# An antibody Fv against ribonuclease VapC

The binder covers a largely charged surface of ribonuclease VapC from Rhodospirillales, where an acidic stretch and a cluster of arginines lie beside small hydrophobic patches. All structures and outcomes here come from computational prediction and have not been tested experimentally.

Target: MSVVIDASVTLAWLFPEEKDDAIDTLWDRIITEGAVAPALWSLEVTNALLMAERRRRVTADEVAGFISQLGRVDVTLVAPPLPADTHLIVMLARAHRLTIYDAAYLALAHSRDLPLASLDAELIAAAKAIRVPVLPA

Starting design: VH: EVKLEESGGGLVQPGRSMKLSCVASGFEFSNYYMNWVRQSPEKGLEWIAQIKPKSLSYETYYSDSVKGRFTISRDDSKSSVYLQMKNLRSEDMGIYYCTWNNRGSTNWGQGTSVTVSS VL: DVVMTQTPLSLPVSLGDQASISCRSSQSLLEDDGNSRLHWYLQKPGQSPKLLIHRVSNRASGVPDRFSGSGSGTDFTLKISRVEAEDLGVYFCSQRGNIPITFGGGTKLELK

Predicted complex (target, then binder):
Amino acid sequence: MSVVIDASVTLAWLFPEEKDDAIDTLWDRIITEGAVAPALWSLEVTNALLMAERRRRVTADEVAGFISQLGRVDVTLVAPPLPADTHLIVMLARAHRLTIYDAAYLALAHSRDLPLASLDAELIAAAKAIRVPVLPA
Amino acid sequence: EVKLEESGGGLVQPGRSMKLSCVASGFEFSNYYMNWVRQSPEKGLEWIAQIKPKSLSYETYYSDSVKGRFTISRDDSKSSVYLQMKNLRSEDMGIYYCTWNNRGSTNWGQGTSVTVSS
Amino acid sequence: DVVMTQTPLSLPVSLGDQASISCRSSQSLLEDDGNSRLHWYLQKPGQSPKLLIHRVSNRASGVPDRFSGSGSGTDFTLKISRVEAEDLGVYFCSQRGNIPITFGGGTKLELK
């Protein structure tokens, strides 16, 4: 069964110094079974890679390599809802003091009855509050 | 259990060369960055160099204080990282540590002492 | 380069006291993934540094819960709720989000 992924858990997998056994185990599952994410995920991850380059942690060639690595994972991107269909996202953002962008991840996990894979503390807390399973546990 | 053991330090005259070694165990060495950090009374803890794993083309990074004089390298078959230090100066004196980290852990070796004295 | 400034340089305490150590960075450490790669180490006499706190507030394995970290942006704090003899030594903060990796100058926690 698929999982919803965000940028935090994706970057922890890509950067060797950011991962551990739990992240490796989760991504073995994701590579095999695929994942789901809001369409904004691709821009968030790519921007974070560019910022890491600007911080001198990686080179431009390494960024290209990470993007190629991500391109081999089966991630189903979900288009943003029409404005009239944003009620859940807005409700979650207000209730848990999330940005609309973070709330989109949680809303997707909730509406599809999927676990959320994240390392973002505020997003994890919100997911637990509405009983969305969080990975890694 | 992660273990890091540095060696190769000692007394060296200014302008001479020295090579430090660090042997690692307890983790998948070939998958991780490795760093050298030195400690001196004058400058405290100072990061020196980093080497990326093979998956990142063994890319290397250096502090400005050692760039052009020091070379970091690794041998994945021996789980070892090295620091070749050339044209040593008195300001290079200190204890040199190799370090490893993942998301929730950082390990430092015991350190090897480098004394630069005429 | 990101400059890390620690205060105080020396912190005399009695056992059982609460202790608080400040670390300030010359630029924001908050990254686009919501993380700040700010870490705390303890170096006991004659030993190498050991990790206490990673990414601002996460205790490393085996670190007692009397240690806590907090902060955001450029201002970070390490607190010890009740100082024990084993807590004495020099505390360092460090950032790893930018190359070069940089360290604070250290805070010596010592008995009065």

Heavy and light chain residues carry the prefixes H: and L: and are numbered sequentially along each chain. Target residues have no prefix. Each mutant is made from, and compared with, the best design so far.

## The light chain near L11 and R55

L:D33→E/L:R96→D is a poorer predicted binder than the starting design. In CDR-L3, the charge reversal removes a salt bridge to E17. In CDR-L1, the longer glutamate keeps contact with L11 but approaches the like-charged E44. Either cost could explain the result.

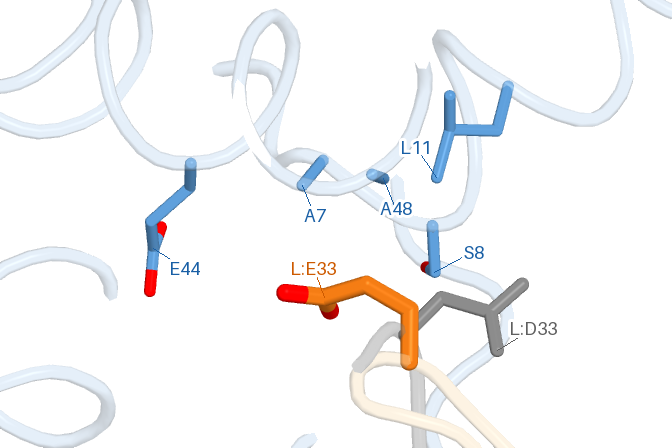
L:D33→E near A7, L11 and E44, with the old side chain gray, the new one orange and target residues blue. Here and below, any dashes link polar atoms that lie close in one sampled model; some don't hold up in repeat predictions, and the text doesn't count them.

With L:D32→Y, predicted affinity increases, and this becomes the best design so far. The CDR-L1 aspartate hydrogen-bonded to N47, whereas tyrosine lies against S8, L11 and A48. Covering this mostly nonpolar patch with a ring is probably worth more than the lost bond.

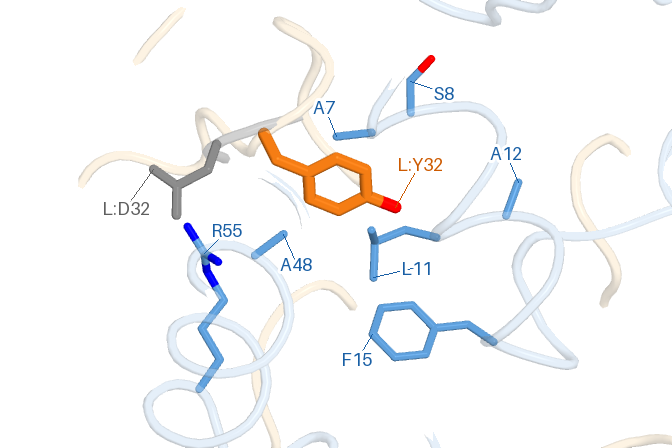
L:D32→Y with S8, L11, F15 and A48.

H:N101→K/L:N98→Y is predicted to be beneficial, and both mutations are kept. In CDR-H3, lysine rests against E17, which asparagine only grazed, bringing positive charge to the acidic stretch. In CDR-L3, tyrosine retains the contact with R55 and adds a hydrogen bond. Their separate contributions are unknown.

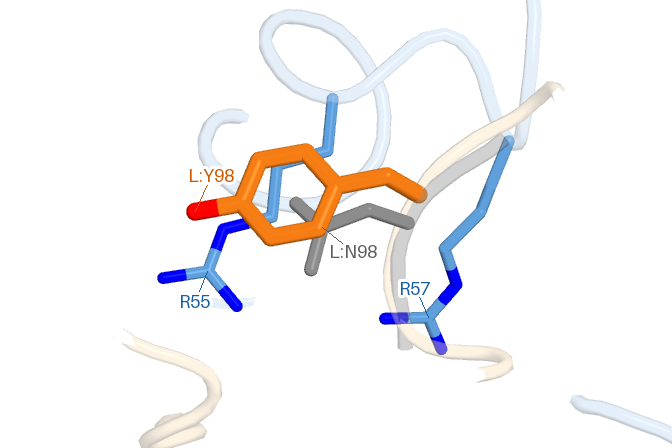
L:N98→Y beside R55 and R57.

## From P16 to the arginine cluster

H:L56→F/L:Y98→V leaves predicted affinity about the same and is not adopted. The CDR-H2 phenylalanine adds P16 to the leucine's contacts with E62 and F66, while valine touches R55 without hydrogen-bonding to it. Both changes may be minor, or they may cancel.

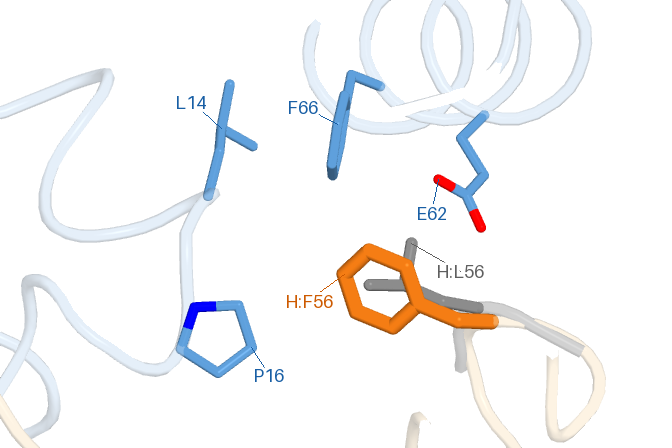
H:L56→F among L14, P16, E62 and F66.

Predicted affinity decreases sharply with L:Y32→L/L:R37→Y. Leucine sits against N47 and M51, leaving the L11/A48 patch. The new tyrosine, also in CDR-L1, touches E18 and R57 but cannot replace the arginine's salt bridge to E18. This mutant does not separate the two losses.

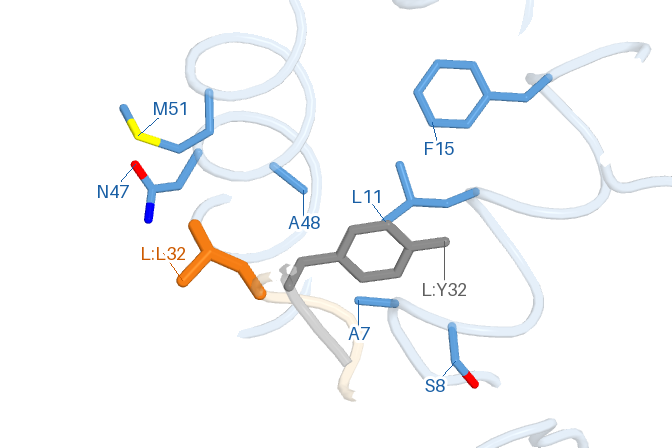
L:Y32→L with L11, N47, A48 and M51.

H:R103→Q/L:Y98→P is a much poorer predicted binder. In CDR-H3, glutamine preserves the backbone hydrogen bonds to E17 and K19 but loses the E18 salt bridge and the L119 contact. Proline only brushes the arginine cluster, and the neighboring L:I99 loses its backbone bond to R55, suggesting a disturbed CDR-L3.

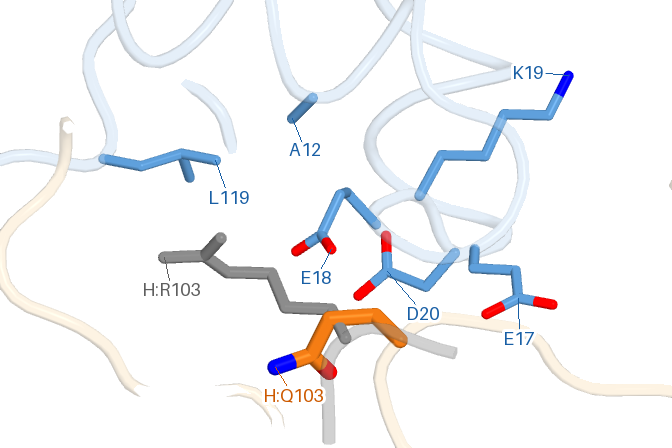
H:R103→Q with E17, E18, K19 and L119.

H:Y33→I/H:K52→E is predicted to be neutral and is not carried forward. In CDR-H1, isoleucine covers P16 and E17 as tyrosine did. In CDR-H2, glutamate gives up a hydrogen bond to the R57 backbone and turns the E62 salt bridge into a like-charge pairing. New contacts from H:P53 and H:L56 to P16 may compensate, or the exposed bridge may be worth little.

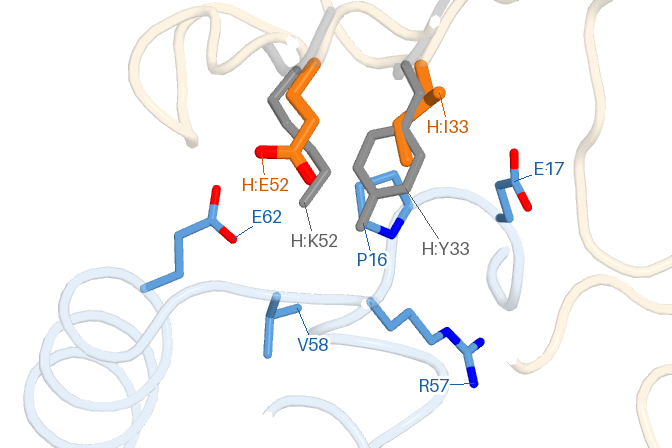
H:Y33→I/H:K52→E near P16, E17, R57 and E62.

L:G97→S/L:Y98→D is predicted to be strongly deleterious. Serine gains a hydrogen bond to R55, while aspartate loses the tyrosine's and forms no salt bridge in return. Farther away, H:R103 loses its bridge to E18. The loop may need glycine's flexibility, but the local contacts do not explain so large a drop.

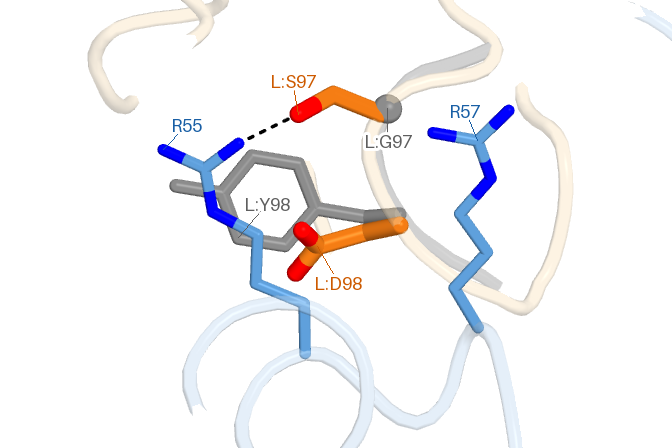
L:G97→S/L:Y98→D beside R55 and R57.

For H:L56→Y/H:K101→V, predicted affinity decreases. Tyrosine trades the E62 contact for P16 and a hydrogen bond to the L14 backbone. Valine still touches E17 but has no charge, and the L:R96 bridge to E17 disappears. Weaker pairing with the acidic stretch is a plausible cause.

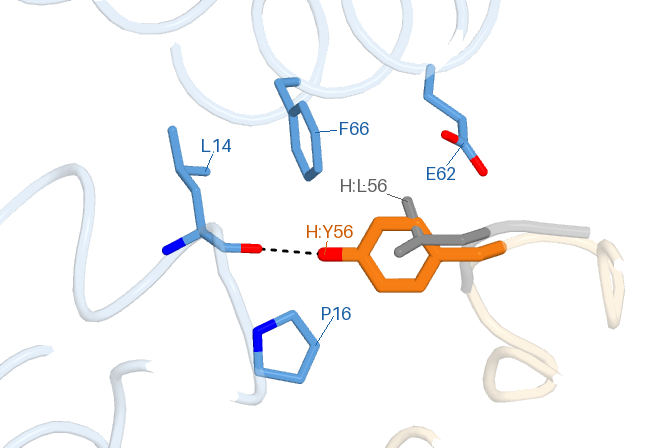
H:L56→Y among L14, P16, E62 and F66.

L:E31→Q/L:Y98→E also gives a poorer predicted binder. In CDR-L1, salt bridges to R55 and R57 give way to a hydrogen bond with R57. The new glutamate leaves R55 to pair with R56, and L:I99 loses its backbone bond to R55. Where an acid sits around this cluster seems to matter.

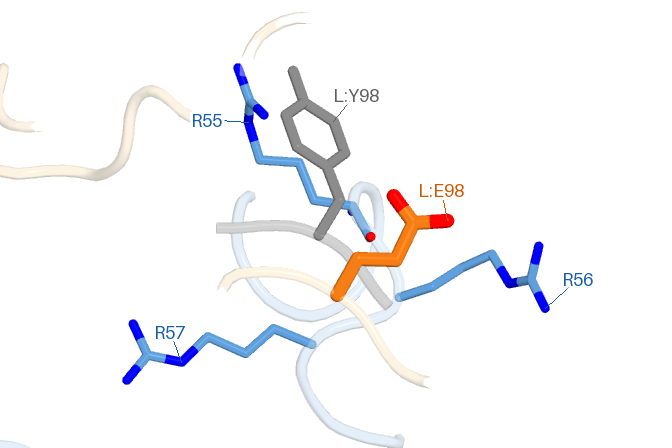
L:Y98→E with R55, R56 and R57.

## The E17–D20 stretch and the D120 pocket

L:R37→Y alone is predicted to be strongly deleterious. The ring touches E18 and R57, but the E18 salt bridge is gone, as are the L:E31 bridge to R57 and the L:Y32 contact with L11. The arginine thus appears both to pair with E18 and to position CDR-L1. This mutation could by itself account for the drop in L:Y32→L/L:R37→Y.

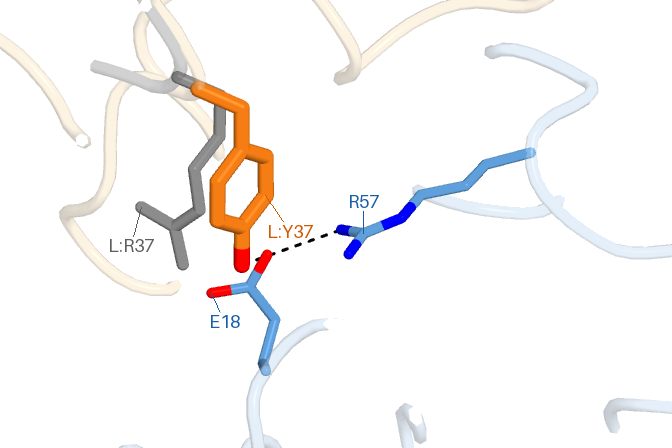
L:R37→Y with E18 and R57.

H:Y32→M/H:R103→W is a far poorer predicted binder. Methionine makes no lasting contact where the CDR-H1 tyrosine met P16 and K19. Tryptophan only leans on E18, without the arginine's salt bridge or backbone hydrogen bonds. Bulk seems a poor substitute for that polar network.

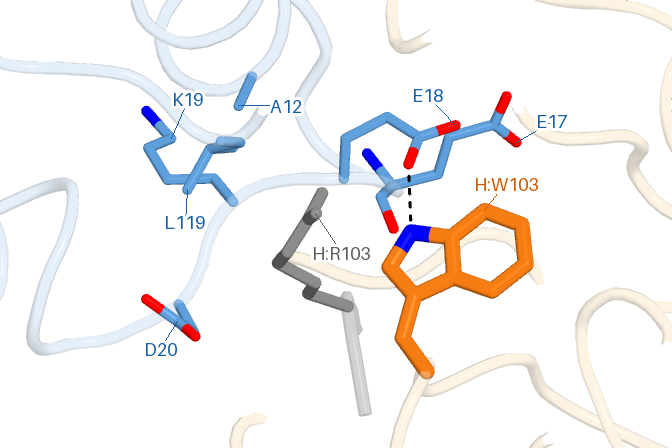
H:R103→W with E17, E18, K19, D20 and L119.

Predicted affinity decreases steeply with H:K101→D/H:R103→F. Aspartate withdraws from E17, and phenylalanine touches E18 and D20 but loses the salt bridge and backbone bonds. L:R96 also loses its bridge to E17. Replacing both CDR-H3 cations with an acid and a ring probably mismatches this acidic surface.

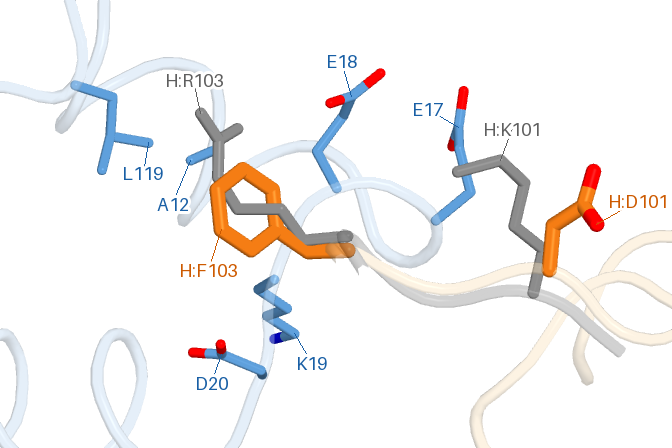
H:K101→D/H:R103→F along E17, E18, K19 and D20.

H:N31→D/L:D33→Q is a better predicted binder and becomes the best design so far. In CDR-H1, aspartate forms a salt bridge with K19, which asparagine scarcely reached, although it also nears D24. On the light chain, an aspartate that only skirted D120 becomes a glutamine hydrogen-bonded to D6, D102, D120 and the backbone of A7 and S8. A neutral amide can donate hydrogen bonds to this acidic pocket, which neither aspartate nor glutamate normally can. Either mutation may drive the gain.

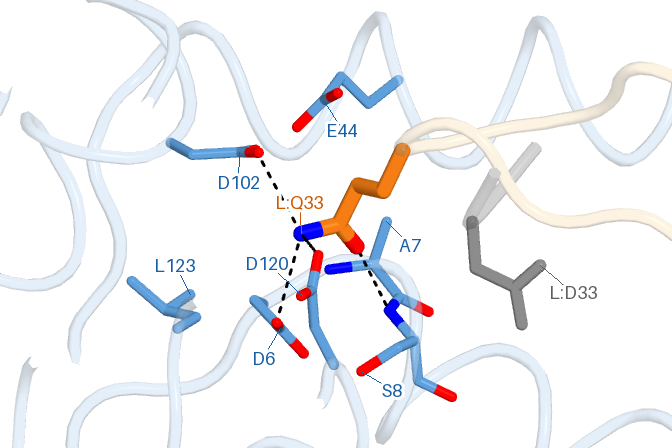
L:D33→Q among D6, A7, S8, D102 and D120.

H:R103→H/L:R96→N is predicted to be highly deleterious. Histidine hydrogen-bonds to E18 and touches L119, but loses the backbone bonds and the arginine's salt bridge, which in the best design so far is to D20. Asparagine gives up the bridge to E17. Again, the likely cost is less positive charge facing the acidic stretch.

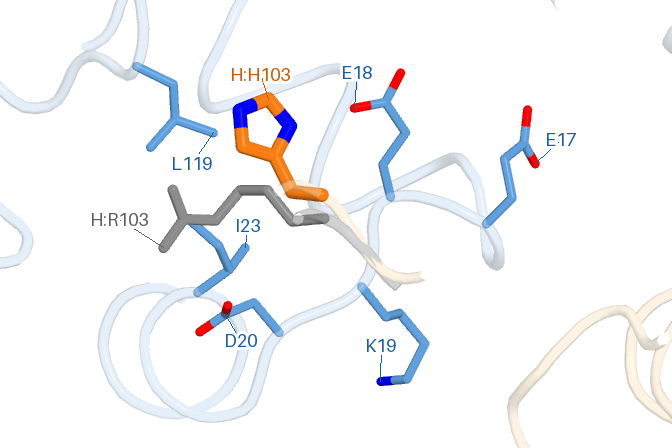
H:R103→H with E17, E18, K19, D20 and L119.

With H:Y32→L/H:N102→D, predicted affinity decreases greatly. Leucine loses the tyrosine's contact with P16, and H:D31 loses its bridge to K19. The CDR-H3 asparagine made little contact, but aspartate places a negative charge near E17. Repulsion and lost packing may both contribute.

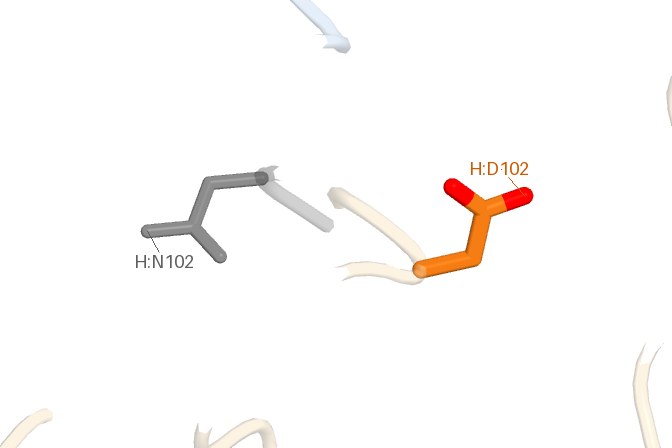
H:N102→D, with the old binder laid onto the new pose and no target residue close enough to draw.

## The complete interface

The best design overall carries H:N31→D/H:N101→K/L:D32→Y/L:D33→Q/L:N98→Y. It is a far better predicted binder than the starting design, and its interface is modelled with confidence.

Final design: VH: EVKLEESGGGLVQPGRSMKLSCVASGFEFSDYYMNWVRQSPEKGLEWIAQIKPKSLSYETYYSDSVKGRFTISRDDSKSSVYLQMKNLRSEDMGIYYCTWKNRGSTNWGQGTSVTVSS VL: DVVMTQTPLSLPVSLGDQASISCRSSQSLLEYQGNSRLHWYLQKPGQSPKLLIHRVSNRASGVPDRFSGSGSGTDFTLKISRVEAEDLGVYFCSQRGYIPITFGGGTKLELK

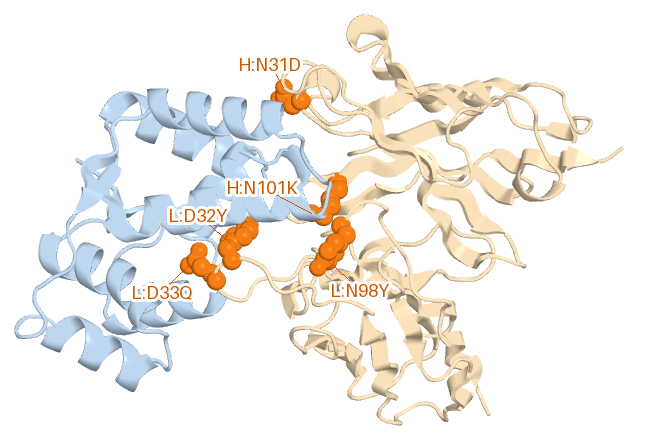
The final complex, with the target pale blue, the binder pale orange and side chains that differ from the start as orange spheres.

The predictions favor positive side chains facing E17, E18 and D20: H:K101, H:R103, L:R37 and L:R96. The evidence is cleanest for L:R37. Every replacement of H:R103 comes with a large predicted loss, though always alongside another mutation.

They also favor tyrosine at L:32 over the L11/A48 patch. Paired mutations support a neutral hydrogen-bond donor at L:33, an acid at H:31 near K19, and tyrosine at H:32 against P16. The arginine cluster appears best met by L:E31, L:G97, the L:I99 backbone and an uncharged residue such as tyrosine or valine at L:98. H:33, H:52 and H:56 seem more tolerant.

The predictions argue against acids at L:33, L:96, L:98, H:101 and H:102, and against trading the arginines that face the acidic stretch for aromatic or neutral polar side chains.